Designing a minibinder against a hydrogenase maturation protease

The target is a hydrogenase maturation protease from Thermoplasmata.

Target sequence: MSKIIVGVGNPLLGNDGIGIIIADMLRDMFKDIYYDIKIESSMAGGIEICEMIAGFDFAIIIDAYMGENEGNVRELSIDEYEGRVSHDVNFASAYNTLKNYIKMPELRIIGIEISDVDFGEISEEVKKAIPVVLNKIEEIMREKNACRES

Starting binder sequence: SDKERFRELLQYMSGRQLALLLLGEPLPPIPGLTDAELDEAADLMAELQETDPEGFDEIVREVFRR

Folding the sequences together gives this model.
């Protein structure tokens, strides 16, 4: 089972960089444990992310979303995930259209709620989300490895 | 035929460019195609999706598989 994790965000915009920070941490954590997983970081949106994950069996997207409960971690449905609009196309539209024609992975989307996107460092509330997200991803990885038997 | 012409035009497109076409987004300049040919590809897509959706889908899959 080929797997990809994509951390999405803009590292120059404080809390909006959380997905990329987590992807960097996962890259270090997994380098000696999993050799069949690709870990990518991206500042791009919808169609670019779809291109990146195309052909994989399974994908995890890690991205921030705007809300009032900063640091909250939720698994999002594709309909809840607006993503980053690129060329006026959101992720759900691109994924649902392209899966009719190319191999698109089974998806899990992990959202980290943020309240602002100012220049600067990640807030303390968002930093507290990091271990929650890492634990969730390890749980998902154990589930996928346990389910690979025929 | 419209299918043959559509297939020919799509041969100039990358997977990214084909995805933009499928999503109804403006296509960027594509080497080897004129602006009129880009408009023609969009028109053929709209027609084929209505008149021969299975043939349309097969052509698109062929292009992505290359």
């Amino acid at each position: 089972m080929s797997k990809i994790i994509v951390g999405v965000g803009n590292p120059l915009l404080g809390n909006d960089g959380i997905g990329i920070i987590i992807a960097d941490m996962l890259r270090d954590m997994f380098k000696d444990i999993y050799y069949d997983i690709k870990i990518e970081s991206s500042m791009a949106g919808g169609i670019e992310i779809c291109e990146m994950i195309a052909g994989f069996d399974f994908a995890i997207i890690i991205d921030a979303y705007m809300g009032e409960n900063e640091g909250n971690v939720r698994e999002l449905s594709i309909d809840e995930y607006e993503g980053r609009v690129s060329h006026d196309v959101n992720f759900a539209s691109a994924y649902n259209t392209l899966k009719n024609y190319i191999k698109m992975p089974e998806l899990r989307i992990i959202g980290i709620e943020i309240s602002d996107v100012d220049f600067g460092e990640i807030s303390e509330e968002v930093k507290k989300a990091i271990p929650v997200v890492l634990n969730k991803i390890e749980e998902i990885m154990r589930e996928k490895n346990a389910c690979r038997e025929s | 035929s419209d299918k043959e012409r559509f297939r020919e035009l799509l041969q100039y497109m990358s997977g990214r460019q084909l995805a933009l076409l499928l999503l109804g987004e403006p296509l960027p300049p594509i080497p080897g195609l004129t602006d009129a040919e880009l408009d023609e590809a969009a028109d053929l897509m709209a027609e084929l999706q209505e008149t021969d959706p299975e043939g349309f889908d097969e052509i698109v899959r062929e292009v992505f598989r290359r």

All structures here are computed, and every binding outcome is a prediction drawn from them rather than a measurement.

Upon D57L, the complex is predicted to form less readily than with the starting design, which remains the current lead. Asp57, on the binder's fourth helix, hydrogen bonds to the target's Tyr101 and rests against it. Leucine cannot make that bond, which may matter here, but the variant has no reliable pose to inspect.

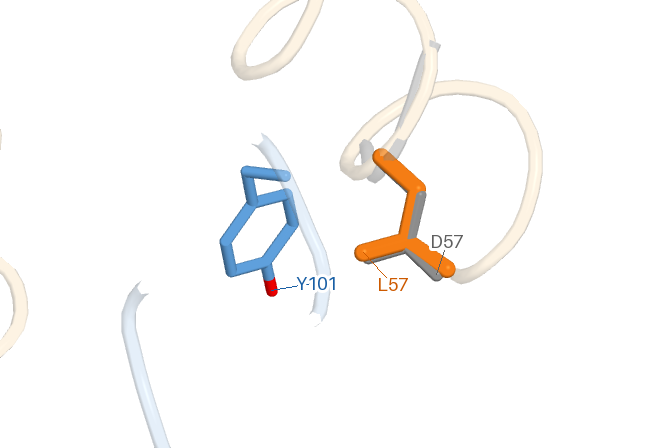
D57L laid onto the earlier pose near target Tyr101, with the old side chain gray, the new one orange and target residues blue. Only one of the repeated predictions is pictured each time, with dashes for its possible hydrogen bonds; the text follows the consensus of the predictions, so the two can differ.

Carrying L20F and F64R, the modelled complex appears far less stable than the current lead. Leu20, on the binder's second helix, touches target Ile47 and His87, while binder Phe64 covers target Leu98, Tyr101 and Ile102. A bulkier ring at the first site or a charge on the second, greasy patch could each explain why no dependable pose emerges.

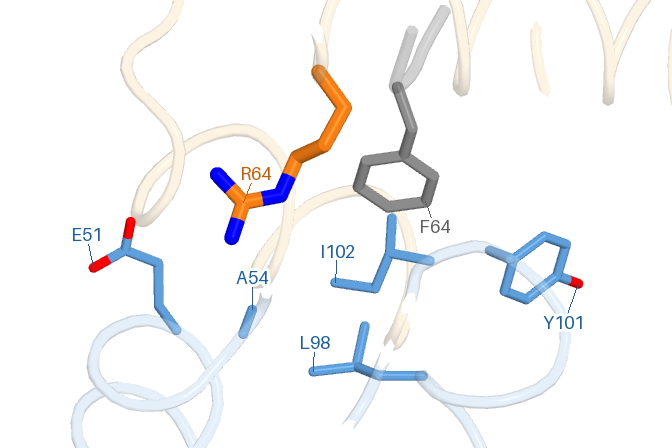
F64R with target Leu98, Tyr101 and Ile102.

With A19W and L20W, the predicted advantage goes to the current lead. The binder's small Ala19 sits against target Leu98, with Leu20 next along the helix. Two tryptophans probably need more room than this face offers, though the variant's placement is too uncertain to show a clash.

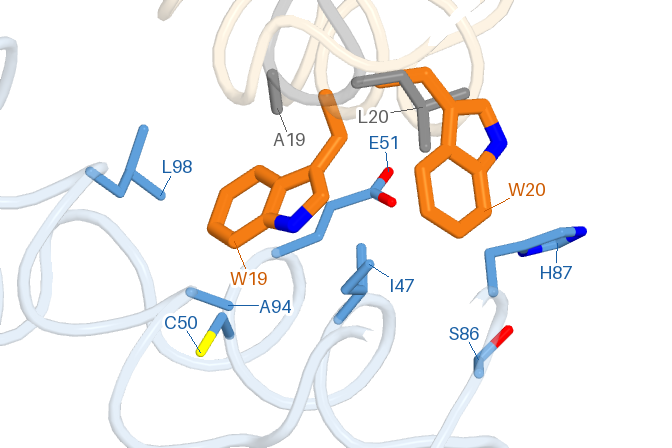
A19W and L20W with target Ile47, His87 and Leu98.

When D2R, A46R and F64L are applied, contact with the target should weaken. Binder positions 2 and 46, on the first and third helices, make no lasting contact. Leucine at 64 stays hydrophobic but offers less surface to the target patch around Tyr101. With no trustworthy pose, that loss cannot be separated from the added positive charge.

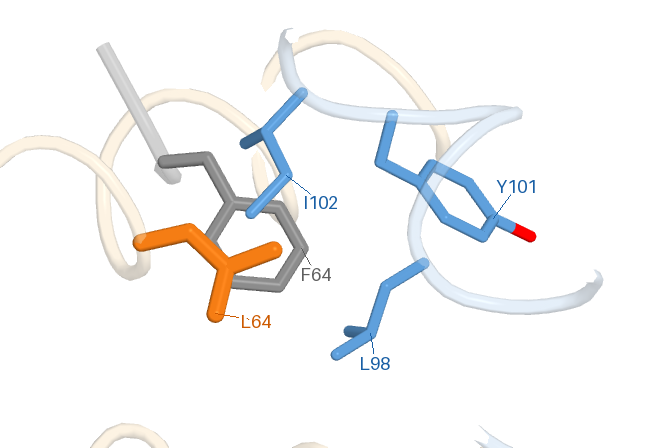
F64L with target Leu98, Tyr101 and Ile102.

Upon E25F, V60W and R61Y, the complex is expected to form far less readily. The binder's loop residue Glu25 touches target Val89, close to the like-charged Asp88. Binder Val60 and Arg61 both meet target Tyr101, and Arg61 hydrogen bonds to the backbone of target Asn100. Three new rings may crowd these sites, but the model settles on no arrangement.

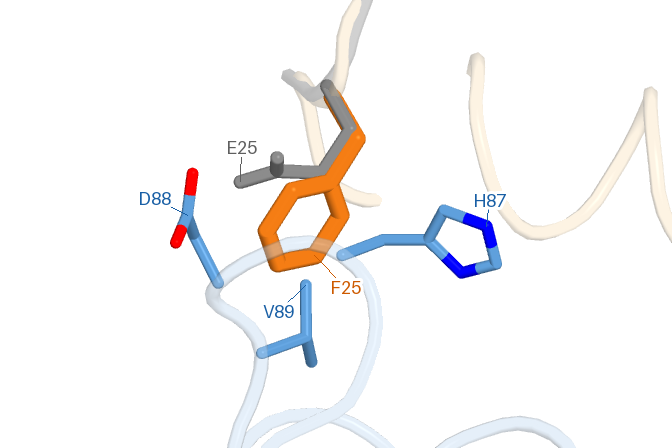
E25F laid onto the earlier pose near target His87, Asp88 and Val89.

Carrying L23Y, the predicted complex appears much less stable. Leu23, on the binder's second helix, nestles among target Ile47, Val89, Ala94 and Thr97. The variant cannot be placed with confidence, which suggests that this mostly nonpolar hollow has trouble accommodating a long ring with a hydroxyl tip.

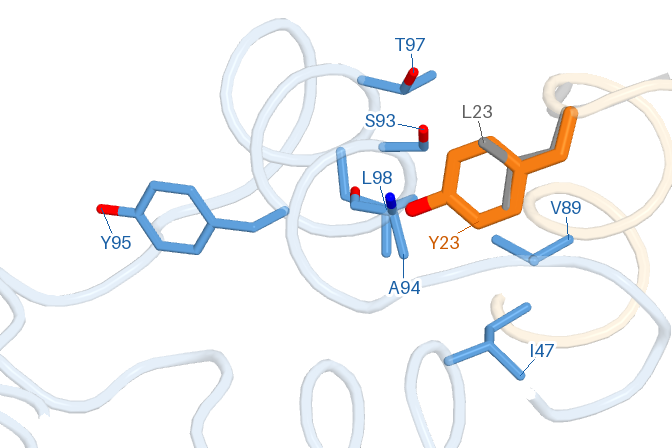
L23Y laid onto the earlier pose among target Ile47, Val89, Ala94 and Thr97.

With G15V, R16K and D57L, the predicted advantage goes to the variant, which becomes the current lead. Binder Gly15 had no stable contact, whereas Val15 touches target Glu51, Ala54, Leu98 and Ile102 and bonds to Glu51 through its backbone. Lys16 keeps the arginine's packing and its salt bridge to target Glu48. It loses the bridge to Glu51 and the hydrogen bond to His87, but gains a backbone bond to Glu51. Leu57 rests on target Tyr101 without a hydrogen bond.

Elsewhere, binder Ser14 now bonds to target Glu51, and binder Leu18 and Leu22 reach target Leu98 and Thr97, respectively. Binder Leu23 leaves target Ile47 and Ala94, and binder Arg61 stops packing against Tyr101. Since D57L alone was unfavorable, the gain plausibly comes from the start of the second helix, although neither substitution there is isolated.

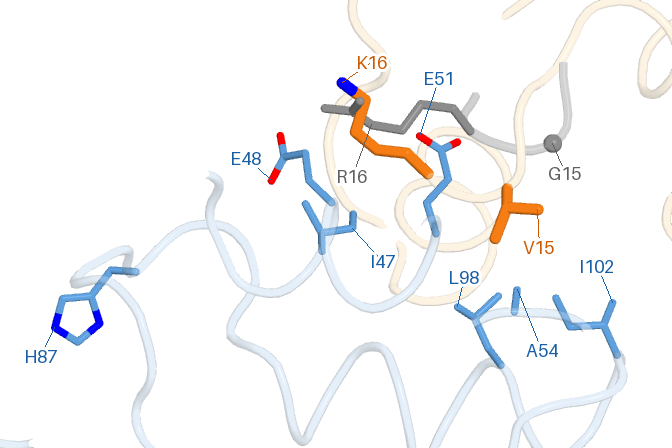
G15V and R16K with target Ile47, Glu48, Glu51, Ala54, Leu98 and Ile102.

When L20I and R61V are applied, modelled contact with the target should weaken sharply. In the current lead, binder Leu20 touches target Ile47, and binder Arg61 bonds to the backbone of target Tyr101. Isoleucine branches closer to the helix, and valine has no polar side chain. Either change could account for the lack of a reliable pose.

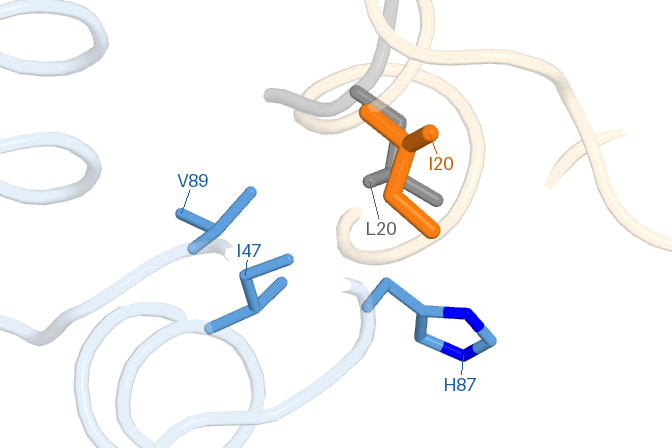
L20I with target Ile47, His87 and Val89.

Upon L23M, L57D and F64Y, the complex is predicted to form less readily. Binder Met23 adds target Ser93 and Ala94 to the leucine's partners, Val89 and Thr97. Binder Asp57 still touches target Tyr101 without regaining its original hydrogen bond, and binder Tyr64 still touches target Ile102. These contacts do not explain the decline.

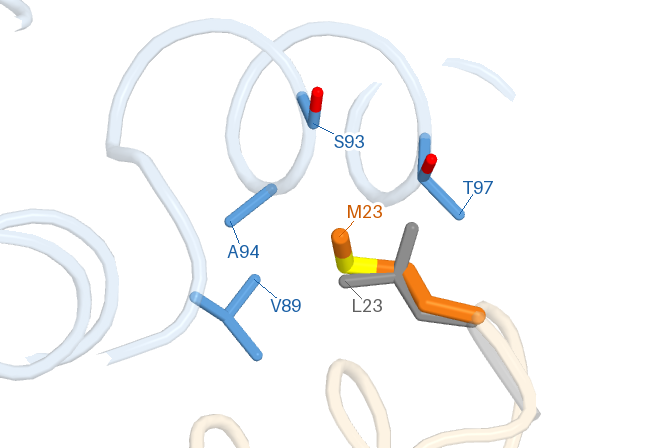
L23M with target Val89, Ser93, Ala94 and Thr97.

Carrying E25K, the modelled complex appears more stable, and this variant becomes the current lead. Both side chains in this binder loop lie against target Val89, so the likely difference is charge. Glu25 sat near the target's Asp88 in the starting design, and lysine would turn repulsion into attraction, even though no salt bridge appears.

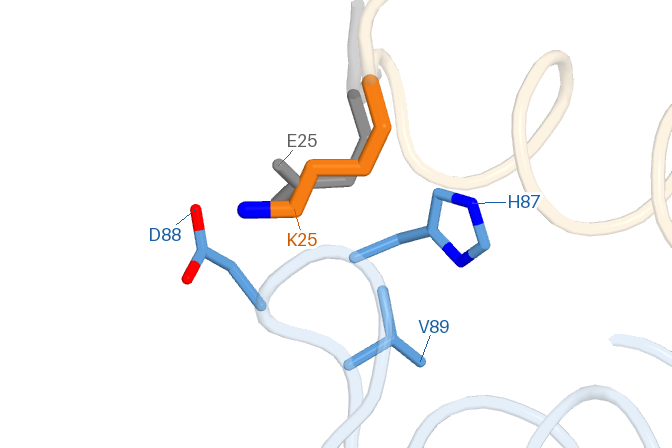
E25K with target His87, Asp88 and Val89.

With L23M alone, the current lead holds a large predicted advantage. Methionine keeps target Val89 and Thr97 and adds Ile47 and Ala94, while binder Phe64 regains target Leu98. However, binder Ser14 and Val15 lose their hydrogen bonds to target Glu51, and Val15 leaves target Ala54. The longer side chain may shift the helix, buying local contact at the expense of a more valuable anchor.

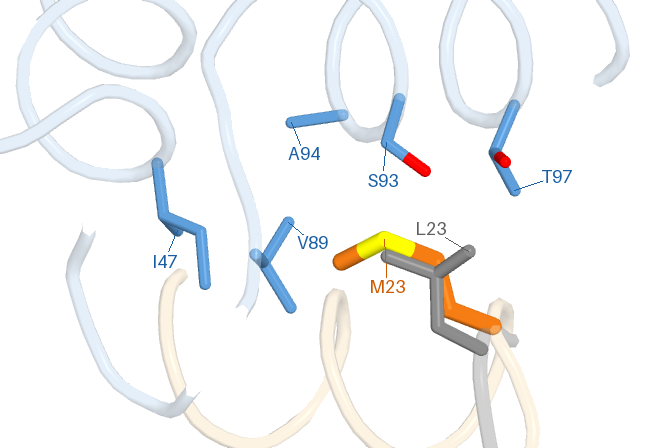
L23M with target Ile47, Val89, Ala94 and Thr97.

When L20N is applied, predicted contact with the target should weaken greatly. Asparagine is close to leucine in size, but puts a polar amide where the binder meets target Ile47 and His87. No dependable pose results, suggesting that this site needs a nonpolar surface.

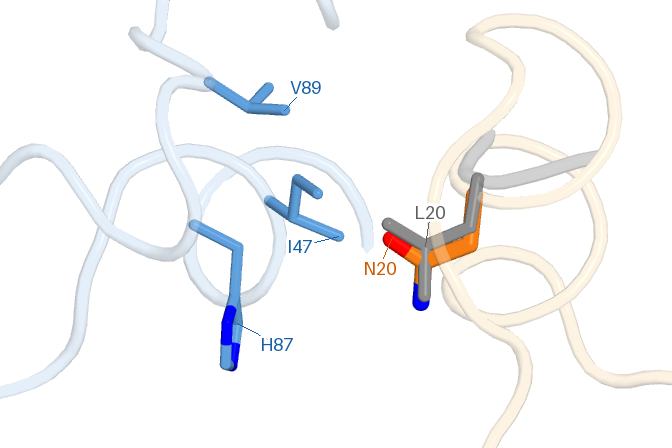
L20N with target Ile47, His87 and Val89.

Upon L20Y, F56P and R61Y, the complex is expected to form far less readily. Tyrosine replaces the binder leucine against target Ile47 and His87. Proline removes a ring that touches target Tyr101 and may distort the fourth helix, while binder Arg61 only grazes target Asn100 and Tyr101. The pose is uncertain, and the causes cannot be separated.

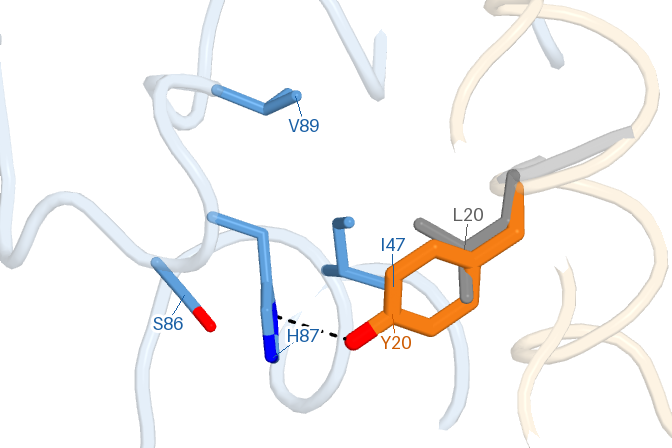
L20Y with target Ile47, Ser86, His87 and Val89.

Carrying Q17N and R65A, the predicted complex appears more stable, making this variant the current lead. Neither binder position, one on the second helix and one in the tail, holds a persistent contact before or after. Binder Lys25 now touches target Asp88, but the contacts leave unclear how either substitution helps.

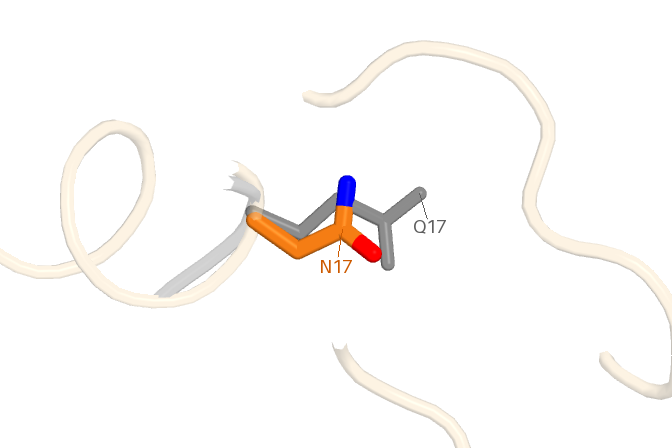
Q17N, with no target residue near enough to be drawn.

With L22V, the predicted advantage goes to the current lead by a wide margin. Leu22, on the binder's second helix, spans target Thr97 and Tyr101, whereas valine reaches only Tyr101. The shorter side chain probably leaves a gap, and valine is also less suited to a helix.

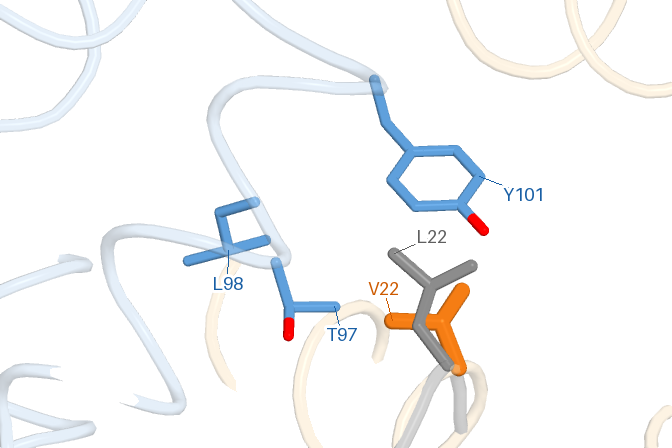
L22V with target Thr97, Leu98 and Tyr101.

When L23D, R61S and R66P are applied, modelled contact with the target should weaken greatly. Binder Asp23 keeps target Val89 but loses Thr97. Binder Ser61 merely brushes target Tyr101, and the terminal Pro66 brushes target Gly55 and Lys103, where arginine had no lasting contact. A carboxylate in the nonpolar hollow is the likeliest cost, though it is not isolated.

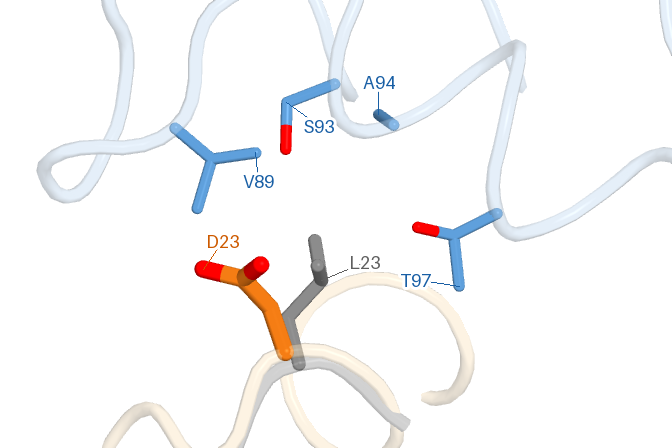
L23D with target Val89, Ser93, Ala94 and Thr97.

Upon K3A, K16R and L20V, the complex is predicted to form far less readily. Binder position 3 stays clear of the target. Arg16 bridges to target Glu51 instead of Glu48, losing the backbone bond to Glu51 and the contact with His87. Val20 loses target His87 and only skims Ile47. Binder Leu23 gains target Ser93, but the Ser14 bond to target Glu51 and the Lys25 contact with target Asp88 disappear. The second helix seems less well seated, through position 16, position 20 or both.

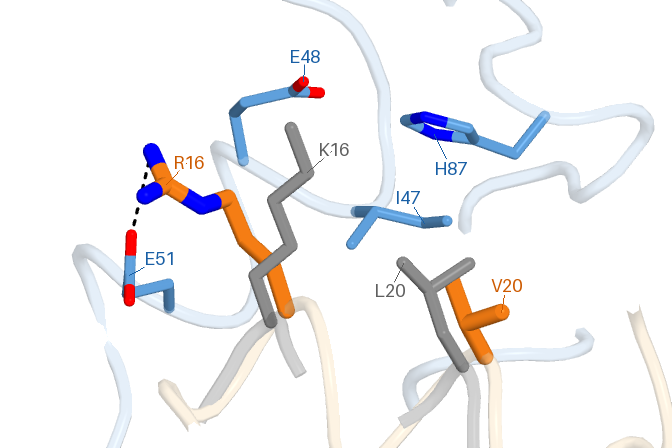
K16R and L20V with target Ile47, Glu48, Glu51 and His87.

The best design overall carries G15V, R16K, Q17N, E25K, D57L and R65A. It has a confidently modelled interface and is predicted to bind far better than the starting design.

Final binder sequence: SDKERFRELLQYMSVKNLALLLLGKPLPPIPGLTDAELDEAADLMAELQETDPEGFLEIVREVFAR

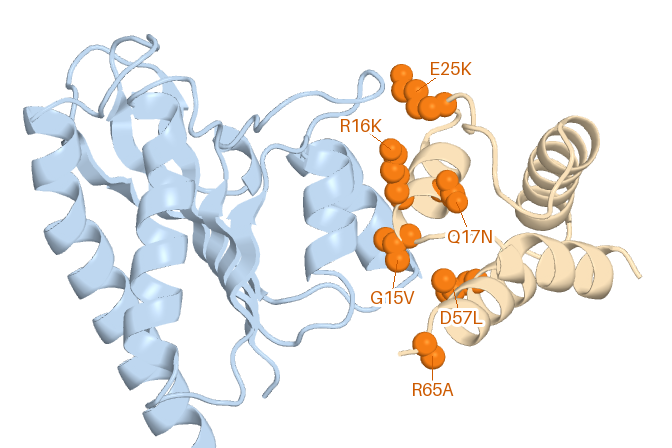
The final complex, with the target pale blue, the binder pale orange and side chains that differ from the start as orange spheres.

Against this target, the predictions favor a closely fitted hydrophobic helix with polar anchors at its ends. At one end, binder Ser14, Val15 and Lys16 hydrogen bond to target Glu51, with valine covering nearby nonpolar residues and lysine pairing with target Glu48. At the other, binder position 25 favors lysine over glutamate beside target Asp88.

Between them, binder Leu18 and a small Ala19 meet target Leu98. Leucine is favored at binder position 20 against target Ile47 and His87, at 22 across Thr97 and Tyr101, and at 23 against Val89 and Thr97. Binder Phe56, Leu57 and Val60 surround target Tyr101, and binder Phe64 covers target Ile102, although leucine at 57 shows no benefit by itself.

The predictions argue against large rings at binder positions 19, 20 and 23, against shortening the three central leucines or making them polar, and against extra packing that costs the hydrogen bonds to target Glu51.